The target was Protein YukE, and the binder was a nanobody (VHH), numbered sequentially along its chain.

Target sequence: MAGLIRVTPEELRAMAKQYGVESQEVLNQVDRLNRMISDLKSMWEGASSEAFADQYEQLKPSFIKMSDLLQDVNQQLDQTANTLESTDQDIANQIRG

Starting nanobody: QLQLVESGGGLVQAGGSLRLSCTASGFIKSMGWFRQGPGKEREFVASIVVLIGKTYYADSVKGRFTISRDNAKNTLYLQMNSLKSEDTAVYYCAAATTLALGYEEYFDYWGKGTRVTVSS

Predicted structure:
């Protein structure tokens, strides 16, 4: 089962951080789009501007759900790293015997 | 003006409760709590995205700690229940002008910390 043990706890934590950072970046993107659409509505009045804003509001919850998924992956990778670290310590203690 | 002032730390028996508070002003998008135990690296505890009220917790405190914010008073709270000796640490309030969830390098402003000691 070489594939299940090839990754180190440190590599898993680095990967976890990547997902955690992507999670916060999704929320930062939503925040930026909120401001951009607000600005657009102030510069461009009409049915087209309102329709675009309405479409975005309908999609926004999906962005938040994506952020939640990325955070869940982050947490699961951290937990896996902690488990692997405990196993490595147990094996090292047995070798030093 | 982004000044962070923590209060509420102290000595408490295991199983007890404590509430930390942190006052802050300015245009803040995220706030959080971090802690540093004796001889340990600083670690994430909890955070809140100010505008939407969404909260995030470290696994070690889920179900025991609750982060909240009173927007009218610009005050961040951490309600700590079922305290354990491993919760002993200096607790830091942190704030960010961008959305930051749990990595300390994304928090721009930091309080000086308040000490919590949990005796067994």
């Amino acid at each position: 089962m070489a594939g299940l043990i090839r990754v180190t706890p440190e590599e898993l934590r680095a990967m976890a951080k990547q997902y955690g950072v992507e999670s916060q970046e999704v929320l930062n993107q939503v925040d930026r789009l909120n401001r951009m659409i607000s600005d657009l509505k102030s510069m461009w009045e009409g049915a087209s501007s309102e329709a675009f804003a309405d479409q975005y509001e309908q999609l926004k919850p999906s962005f938040i759900k994506m952020s939640d998924l990325l955070q869940d992956v982050n947490q699961q990778l951290d937990q896996t790293a902690n488990t692997l670290e405990s196993t490595d310590q147990d094996i090292a203690n047995q070798i030093r015997g | 003006q982004l000044q962070l002032v923590e209060s509420g730390g102290g000595l408490v028996q295991a199983g007890g409760s404590l509430r930390l508070s942190c006052t802050a002003s300015g245009f803040i998008k995220s706030m959080g709590w971090f802690r540093q135990g004796p001889g340990k690296e600083r670690e994430f505890v909890a955070s809140i995205v100010v505008l939407i009220g969404k909260t995030y917790y470290a696994d070690s405190v889920k179900g025991r700690f609750t982060i909240s914010r009173d927007n009218a008073k610009n005050t961040l709270y951490l309600q700590m229940n079922s305290l354990k000796s491993e919760d002993t640490a200096v607790y830091y309030c942190a704030a960010a002008t961008t959305l930051a969830l749990g990595y300390e390098e994304y928090f721009d402003y930091w309080g000086k910390g308040t000490r919590v000691t949990v005796s067994s």

All structures and binding effects here were predicted by a model, and experiments might tell a different story.

The first variant, E105V, came out far behind the starting design in the prediction. The binder's E105 had formed a salt bridge with K17 of the target. Valine is short and uncharged, with no way to pair with a lysine, and the variant could not be placed on the target with confidence. Losing the charge pair was the likely cause. The starting design remained the running best.

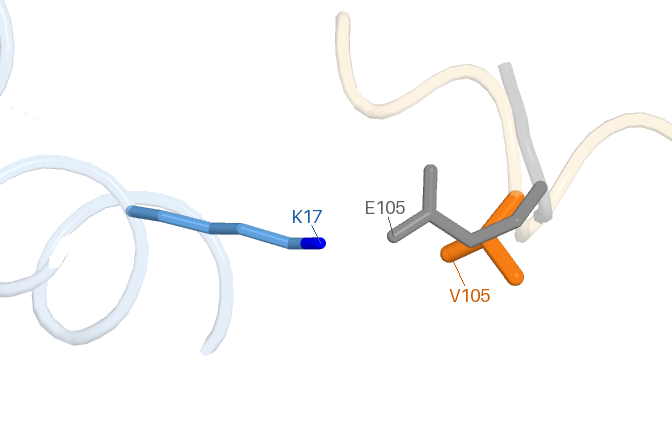
E105V beside target K17, with the variant laid onto the earlier design's pose, the old side chain in gray, the new one in orange and the target residue in blue. Each close-up shows one of several predicted models, with close polar atoms joined by dashes; a bond that most other predictions lack is treated as absent in the text.

Y106D scored far below the running best. The binder's tyrosine had rested against target V21 and Q24, whereas the aspartate variant had no reliable modelled pose. An aromatic ring can cover a valine and the carbon stem of a glutamine, and a small, charged side chain was probably a poor substitute on that surface.

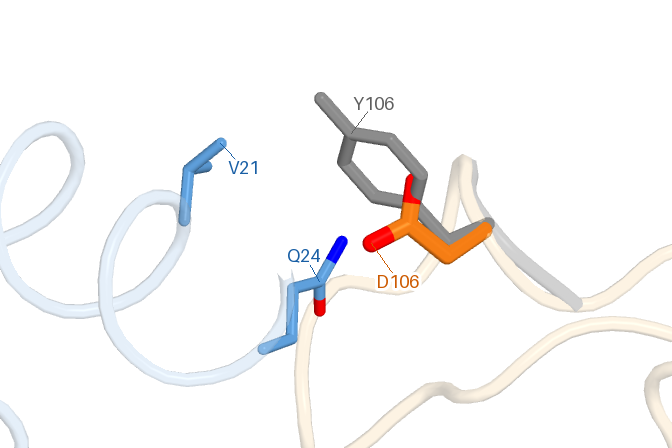
Y106D, overlaid on the earlier design's pose, with target V21 and Q24.

Y56Q and L101S, made together, fell far behind in the prediction. On the binder, Y56 had lain against target Q71, while L101 had covered target S23, Q24 and L27 and made a backbone hydrogen bond to Q24. Both replacements were smaller and more polar, and no trustworthy pose emerged. Lost packing was a plausible reason, although the cost could not be divided between the two mutations.

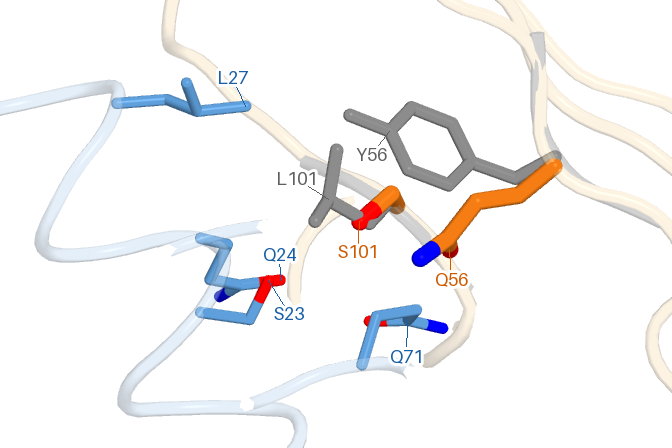
Y56Q and L101S, overlaid on the earlier design's pose, with target S23, Q24, L27 and Q71.

The pair T98S and G102Y scored below the running best. The binder's T98 had only grazed target N28, as had its G102 with target Q24, and the variant's placement was uncertain. Glycine takes little room and allows backbone shapes that other residues resist, so tyrosine may have crowded or reshaped the loop. An effect of T98S could not be excluded.

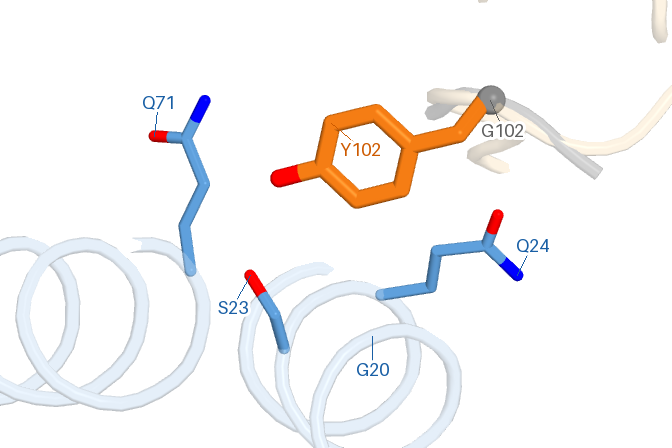
G102Y with target G20, S23, Q24 and Q71.

With Y103D, the prediction came out about level with the running best. The binder's Y103 had sat against target K17 and G20 and formed a hydrogen bond to N74. Aspartate kept no consistent contact with the target, and the nanobody adopted a different pose. The tie therefore compared two arrangements and did not show that tyrosine was dispensable in the original one. The mutation was not kept.

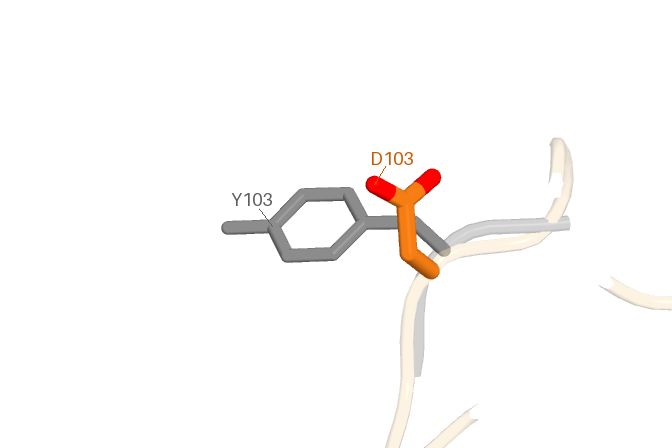
Y103D, with the old binder laid onto the new pose and no target residue near enough to draw.

T98H came out far behind in the prediction. Threonine had made only glancing contact with target N28, yet with histidine the model settled on no dependable pose. So light a contact did not explain so large a drop. Perhaps the ring was too bulky, or the branched threonine had helped to shape the binder's loop.

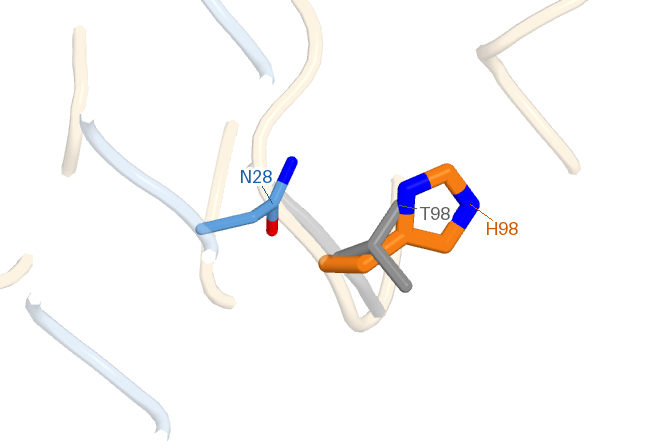
T98H, overlaid on the earlier design's pose, near target N28.

L51N scored above the running best. Leucine at this binder position had made no lasting contact with the target, while asparagine lightly touched target D31. An amide can donate a hydrogen bond and is comfortable in water, so it plausibly made a better neighbor for a carboxylate than a hydrophobic side chain with no target surface to cover. L51N was carried forward.

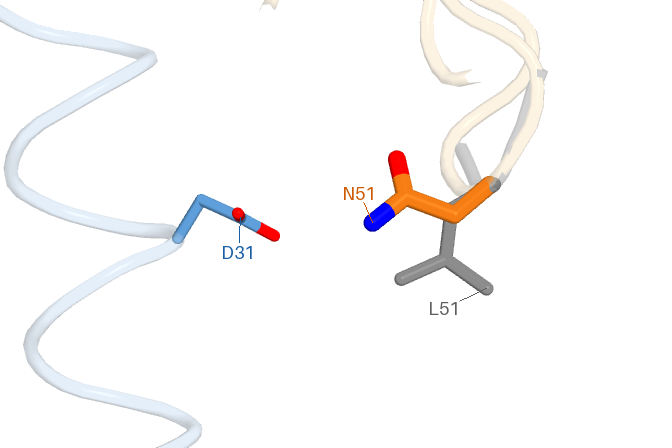
L51N beside target D31.

On that background, L99Q came out ahead in the prediction. Like the leucine before it, the binder's glutamine lay against target L27, N28 and D31 and made a backbone hydrogen bond to N28. It also added a hydrogen bond to D31. The gain probably came from supplying a polar partner for that aspartate while preserving the packing. The running best now held L51N and L99Q.

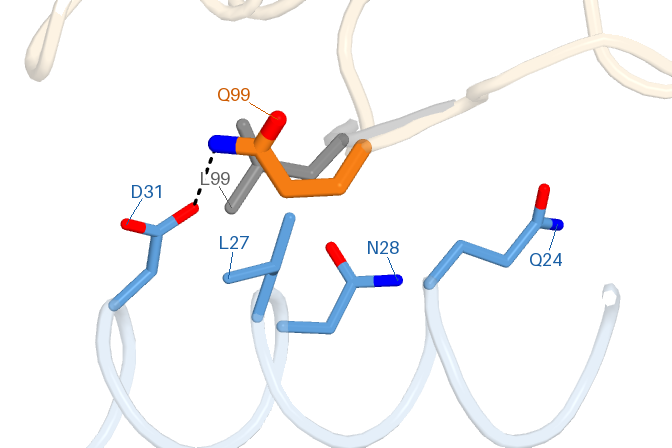
L99Q among target Q24, L27, N28 and D31.

Y106E landed far below this running best. The tyrosine ring that had covered target V21 and Q24 was gone, and the complex could not be modelled with confidence. Glutamate reaches farther than the aspartate tried earlier but fared similarly, which suggested that extra length could not make an acid stand in for the ring.

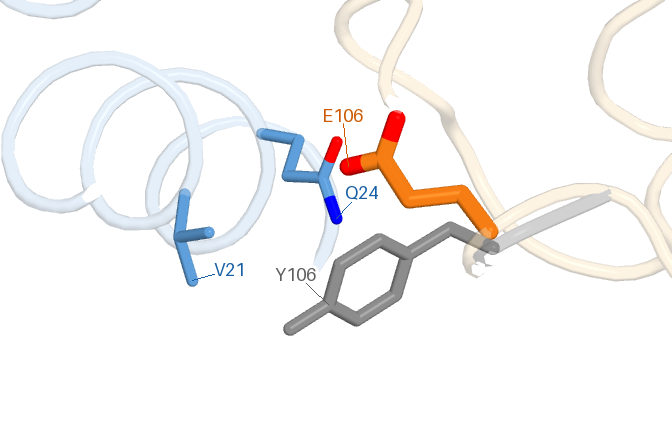
Y106E, overlaid on the earlier design's pose, with target V21 and Q24.

E105L scored far below the running best. It removed the binder's salt bridge to target K17 and left the nanobody without a well-defined placement. Leucine is closer to glutamate in size than valine is, so the two results together pointed to the missing carboxylate more than to missing bulk.

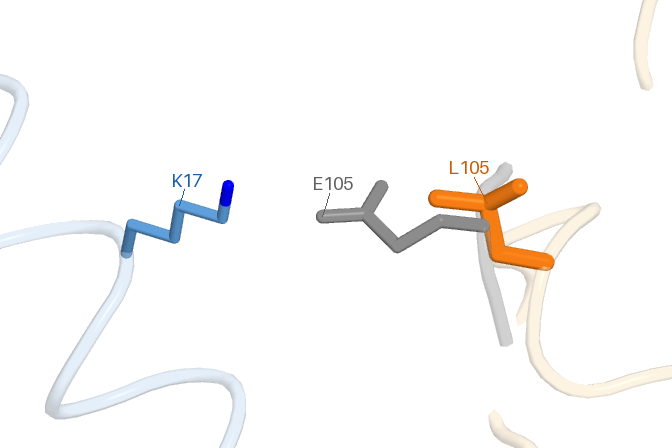
E105L beside target K17.

The variant combining I52L and Q99I came out ahead in the prediction. The binder's I52 had brushed target L27 and I64, whereas L52 brushed only L27. At binder position 99, isoleucine retained the packing against target L27 and N28 and the backbone hydrogen bond to N28, but gave up both packing and hydrogen bonding with D31.

These contacts did not account for the gain. Isoleucine may have fitted well beside target L27, or leucine may have sat more easily at position 52, but neither mutation was tested alone. Both were kept, giving a running best with N51, L52 and I99.

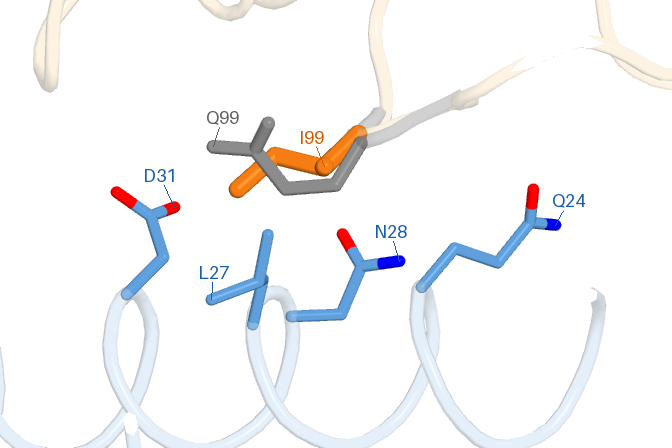
Q99I among target Q24, L27, N28 and D31.

K54I scored below the new running best. The binder's lysine had leaned on target I64 and formed a salt bridge with D68, while isoleucine only skimmed target L27 and I64. Lysine offers a long carbon stem and a charged tip, a combination that seemed to suit a hydrophobic residue and an acid one helical turn apart.

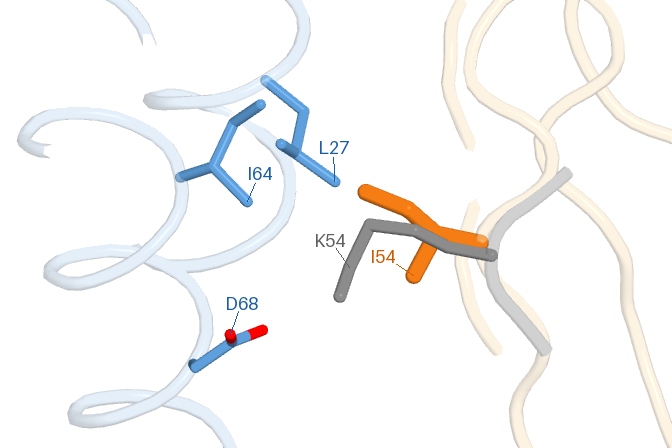
K54I with target L27, I64 and D68.

V49A came out behind in the prediction. The binder's valine had just reached target L27, and the shorter alanine had no persistent target contact. That small loss may have mattered, or valine may have supported neighboring binder residues. The contacts alone could not distinguish these explanations.

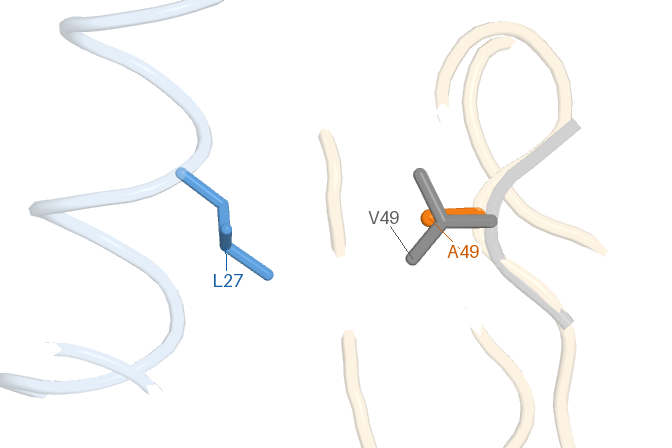
V49A near target L27.

Y106D, now made on the running best with N51, L52 and I99, scored far below it. This time the aspartate was modelled with a hydrogen bond to target Q24, in place of tyrosine's packing against V21 and Q24. The new bond apparently did not compensate for the surface that the ring had covered, in keeping with the earlier acidic replacements here.

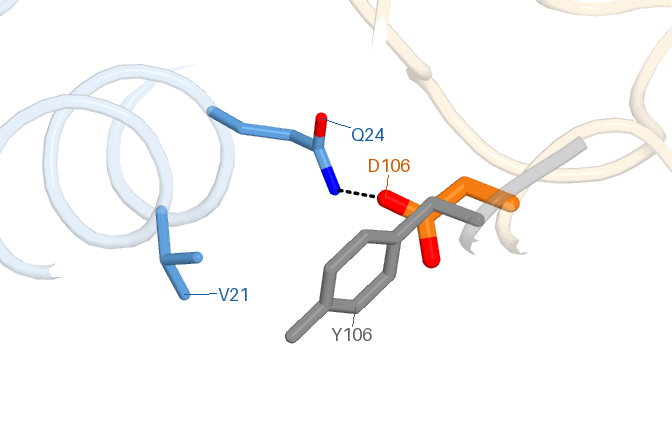
Y106D with target V21 and Q24.

N51T left the prediction essentially unchanged. In the running best, the binder's N51 by now formed a hydrogen bond with target D31. Threonine touched D31 only lightly, while elsewhere binder D59 came to rest against target Q79. These changes may have offset each other, and either small polar residue seemed acceptable at this position. N51 was retained.

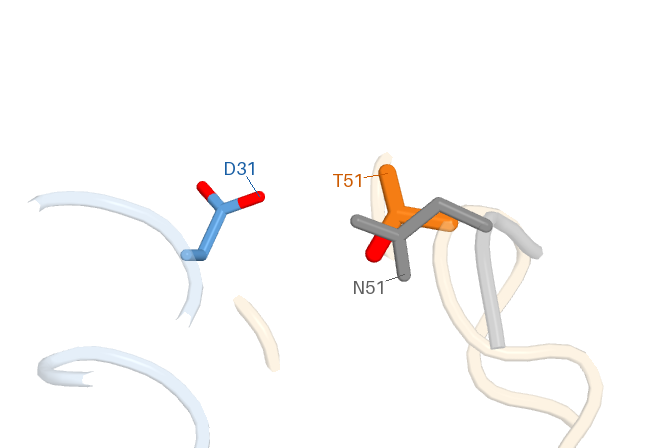
N51T beside target D31.

Y103R fell far behind the running best. Tyrosine had packed against target K17 and made a hydrogen bond to N74, whereas arginine formed a salt bridge with target D78. Binder L52 gained contact with target V30, but binder K29 lost its packing and salt bridge with target D31, and binder Y56 came away from target Q71. The new charge pair thus appeared to come at the expense of contacts across the interface.

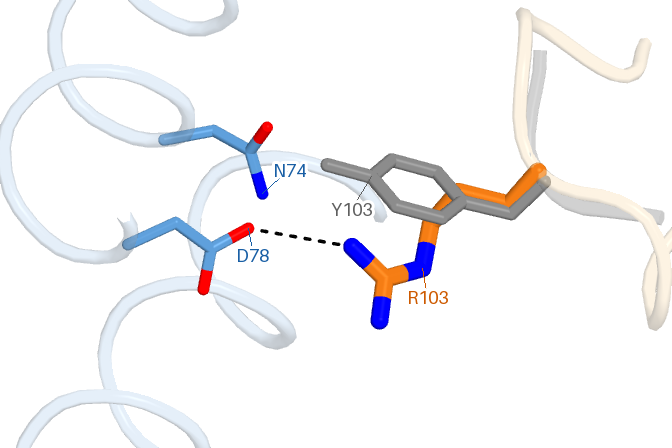
Y103R with target N74 and D78, the old binder laid onto the new pose.

I99D scored below the running best. Aspartate preserved the contacts with target L27 and N28, including the backbone hydrogen bond, but brought a negative charge close to target D31. Binder K29 also stopped packing against D31. Repulsion between the acids was a reasonable explanation, particularly since neutral glutamine had shown that a polar residue could do well here.

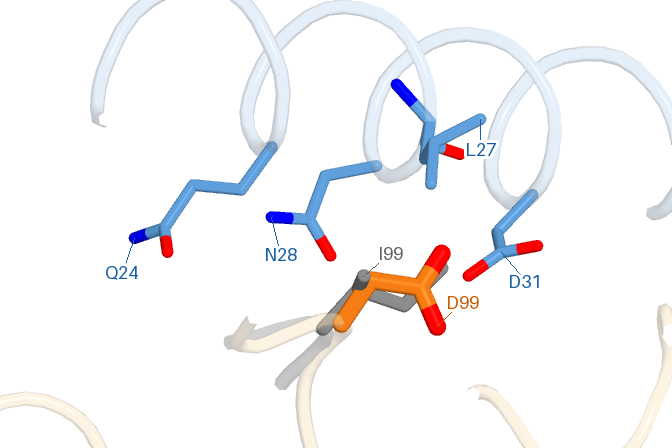
I99D among target Q24, L27, N28 and D31.

Together, Y103P and Y106D came out far behind in the prediction. The binder's Y103 had engaged target K17 and N74, and its Y106 had covered target V21 and Q24. Neither replacement held a stable contact, and the nanobody took up another pose. Proline may have constrained the loop, but Y106D alone had already been very costly, so proline's share remained unknown.

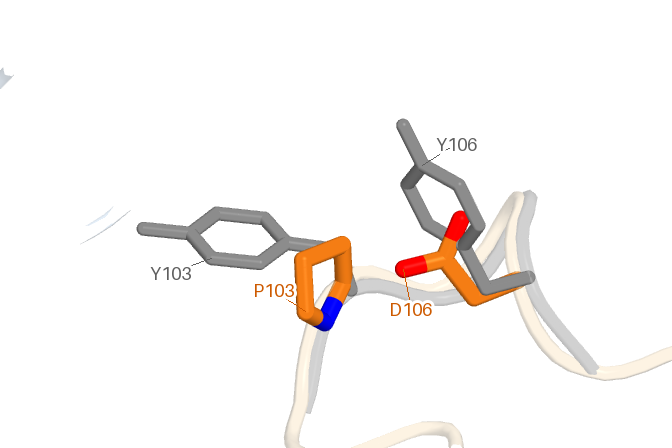
Y103P and Y106D, with the old binder laid onto the new pose and no target residue near enough to draw.

The combination of I99V and Y103D scored far below the running best. Valine maintained isoleucine's packing against target L27 and N28 and the backbone hydrogen bond to N28. Aspartate at binder position 103 exchanged tyrosine's packing against target K17 and hydrogen bond to N74 for a salt bridge with K17, and binder Y56 lost its packing against target Q71.

The contacts cast more suspicion on Y103D. However, that mutation alone had tied with the starting design in a different pose, and I99V was never tested alone, so the drop could not be assigned to either. Neither was kept.

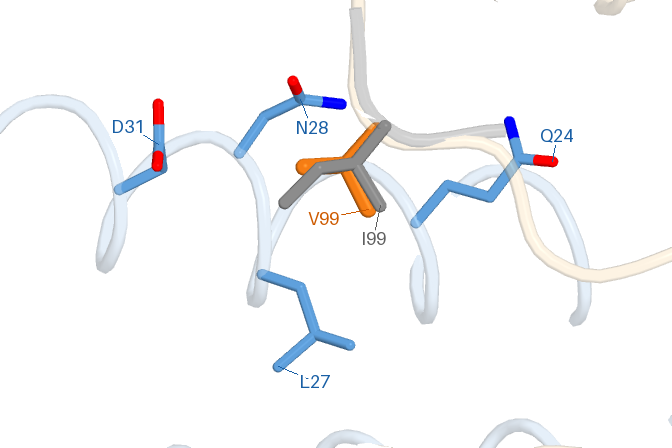
I99V among target Q24, L27, N28 and D31.

The best design overall differed from the start by L51N, I52L and L99I. It came out far ahead of the starting nanobody in the prediction, and its interface was modelled with confidence.

Final nanobody: QLQLVESGGGLVQAGGSLRLSCTASGFIKSMGWFRQGPGKEREFVASIVVNLGKTYYADSVKGRFTISRDNAKNTLYLQMNSLKSEDTAVYYCAAATTIALGYEEYFDYWGKGTRVTVSS

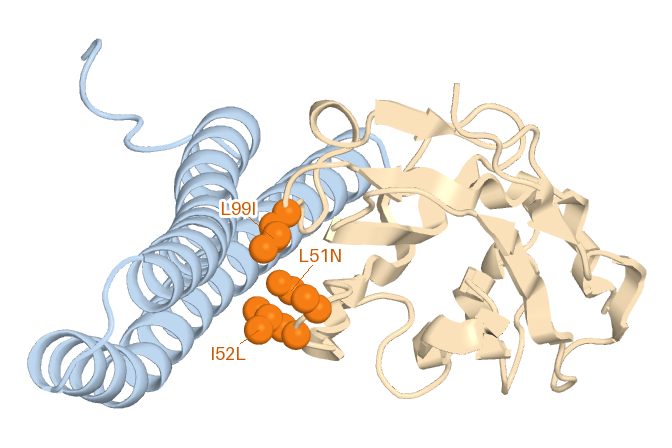
The whole final complex, with the target in pale blue, the binder in pale orange and the side chains that differ from the start as orange spheres.

Against this helical surface of YukE, the predictions favored a binder that combined close packing with well-placed opposite charges. The binder loop spanning positions 99 to 106 carried much of the interface. Position 105 did best with glutamate facing target K17, and position 106 with tyrosine over target V21 and Q24. In this pose, tyrosine was also preferred at 103, against target K17 and N74. Position 99 suited an uncharged side chain able to lie along target L27 and N28, with isoleucine, accompanied by L52, ranking highest. Binder L101 against target S23 and Q24, and binder Y56 against target Q71, appeared worth keeping, though they were tested only as a pair.

Around that loop, the predictions favored partners for the target's acids: lysine at binder position 54 for D68, and a small polar residue, asparagine or threonine, at 51 near D31. Binder K29 also formed a salt bridge with target D31, and binder K62 a hydrogen bond with target Q75, but neither position was varied.

The changes to avoid, according to the predictions, were acids at binder positions 99 and 106, hydrophobic replacements for E105 or K54, arginine at 103, histidine at 98 and alanine at 49. A new hydrogen bond or salt bridge did not improve predicted binding when it displaced a tyrosine's packing, and the favored designs kept those rings and the existing charge pairs in place.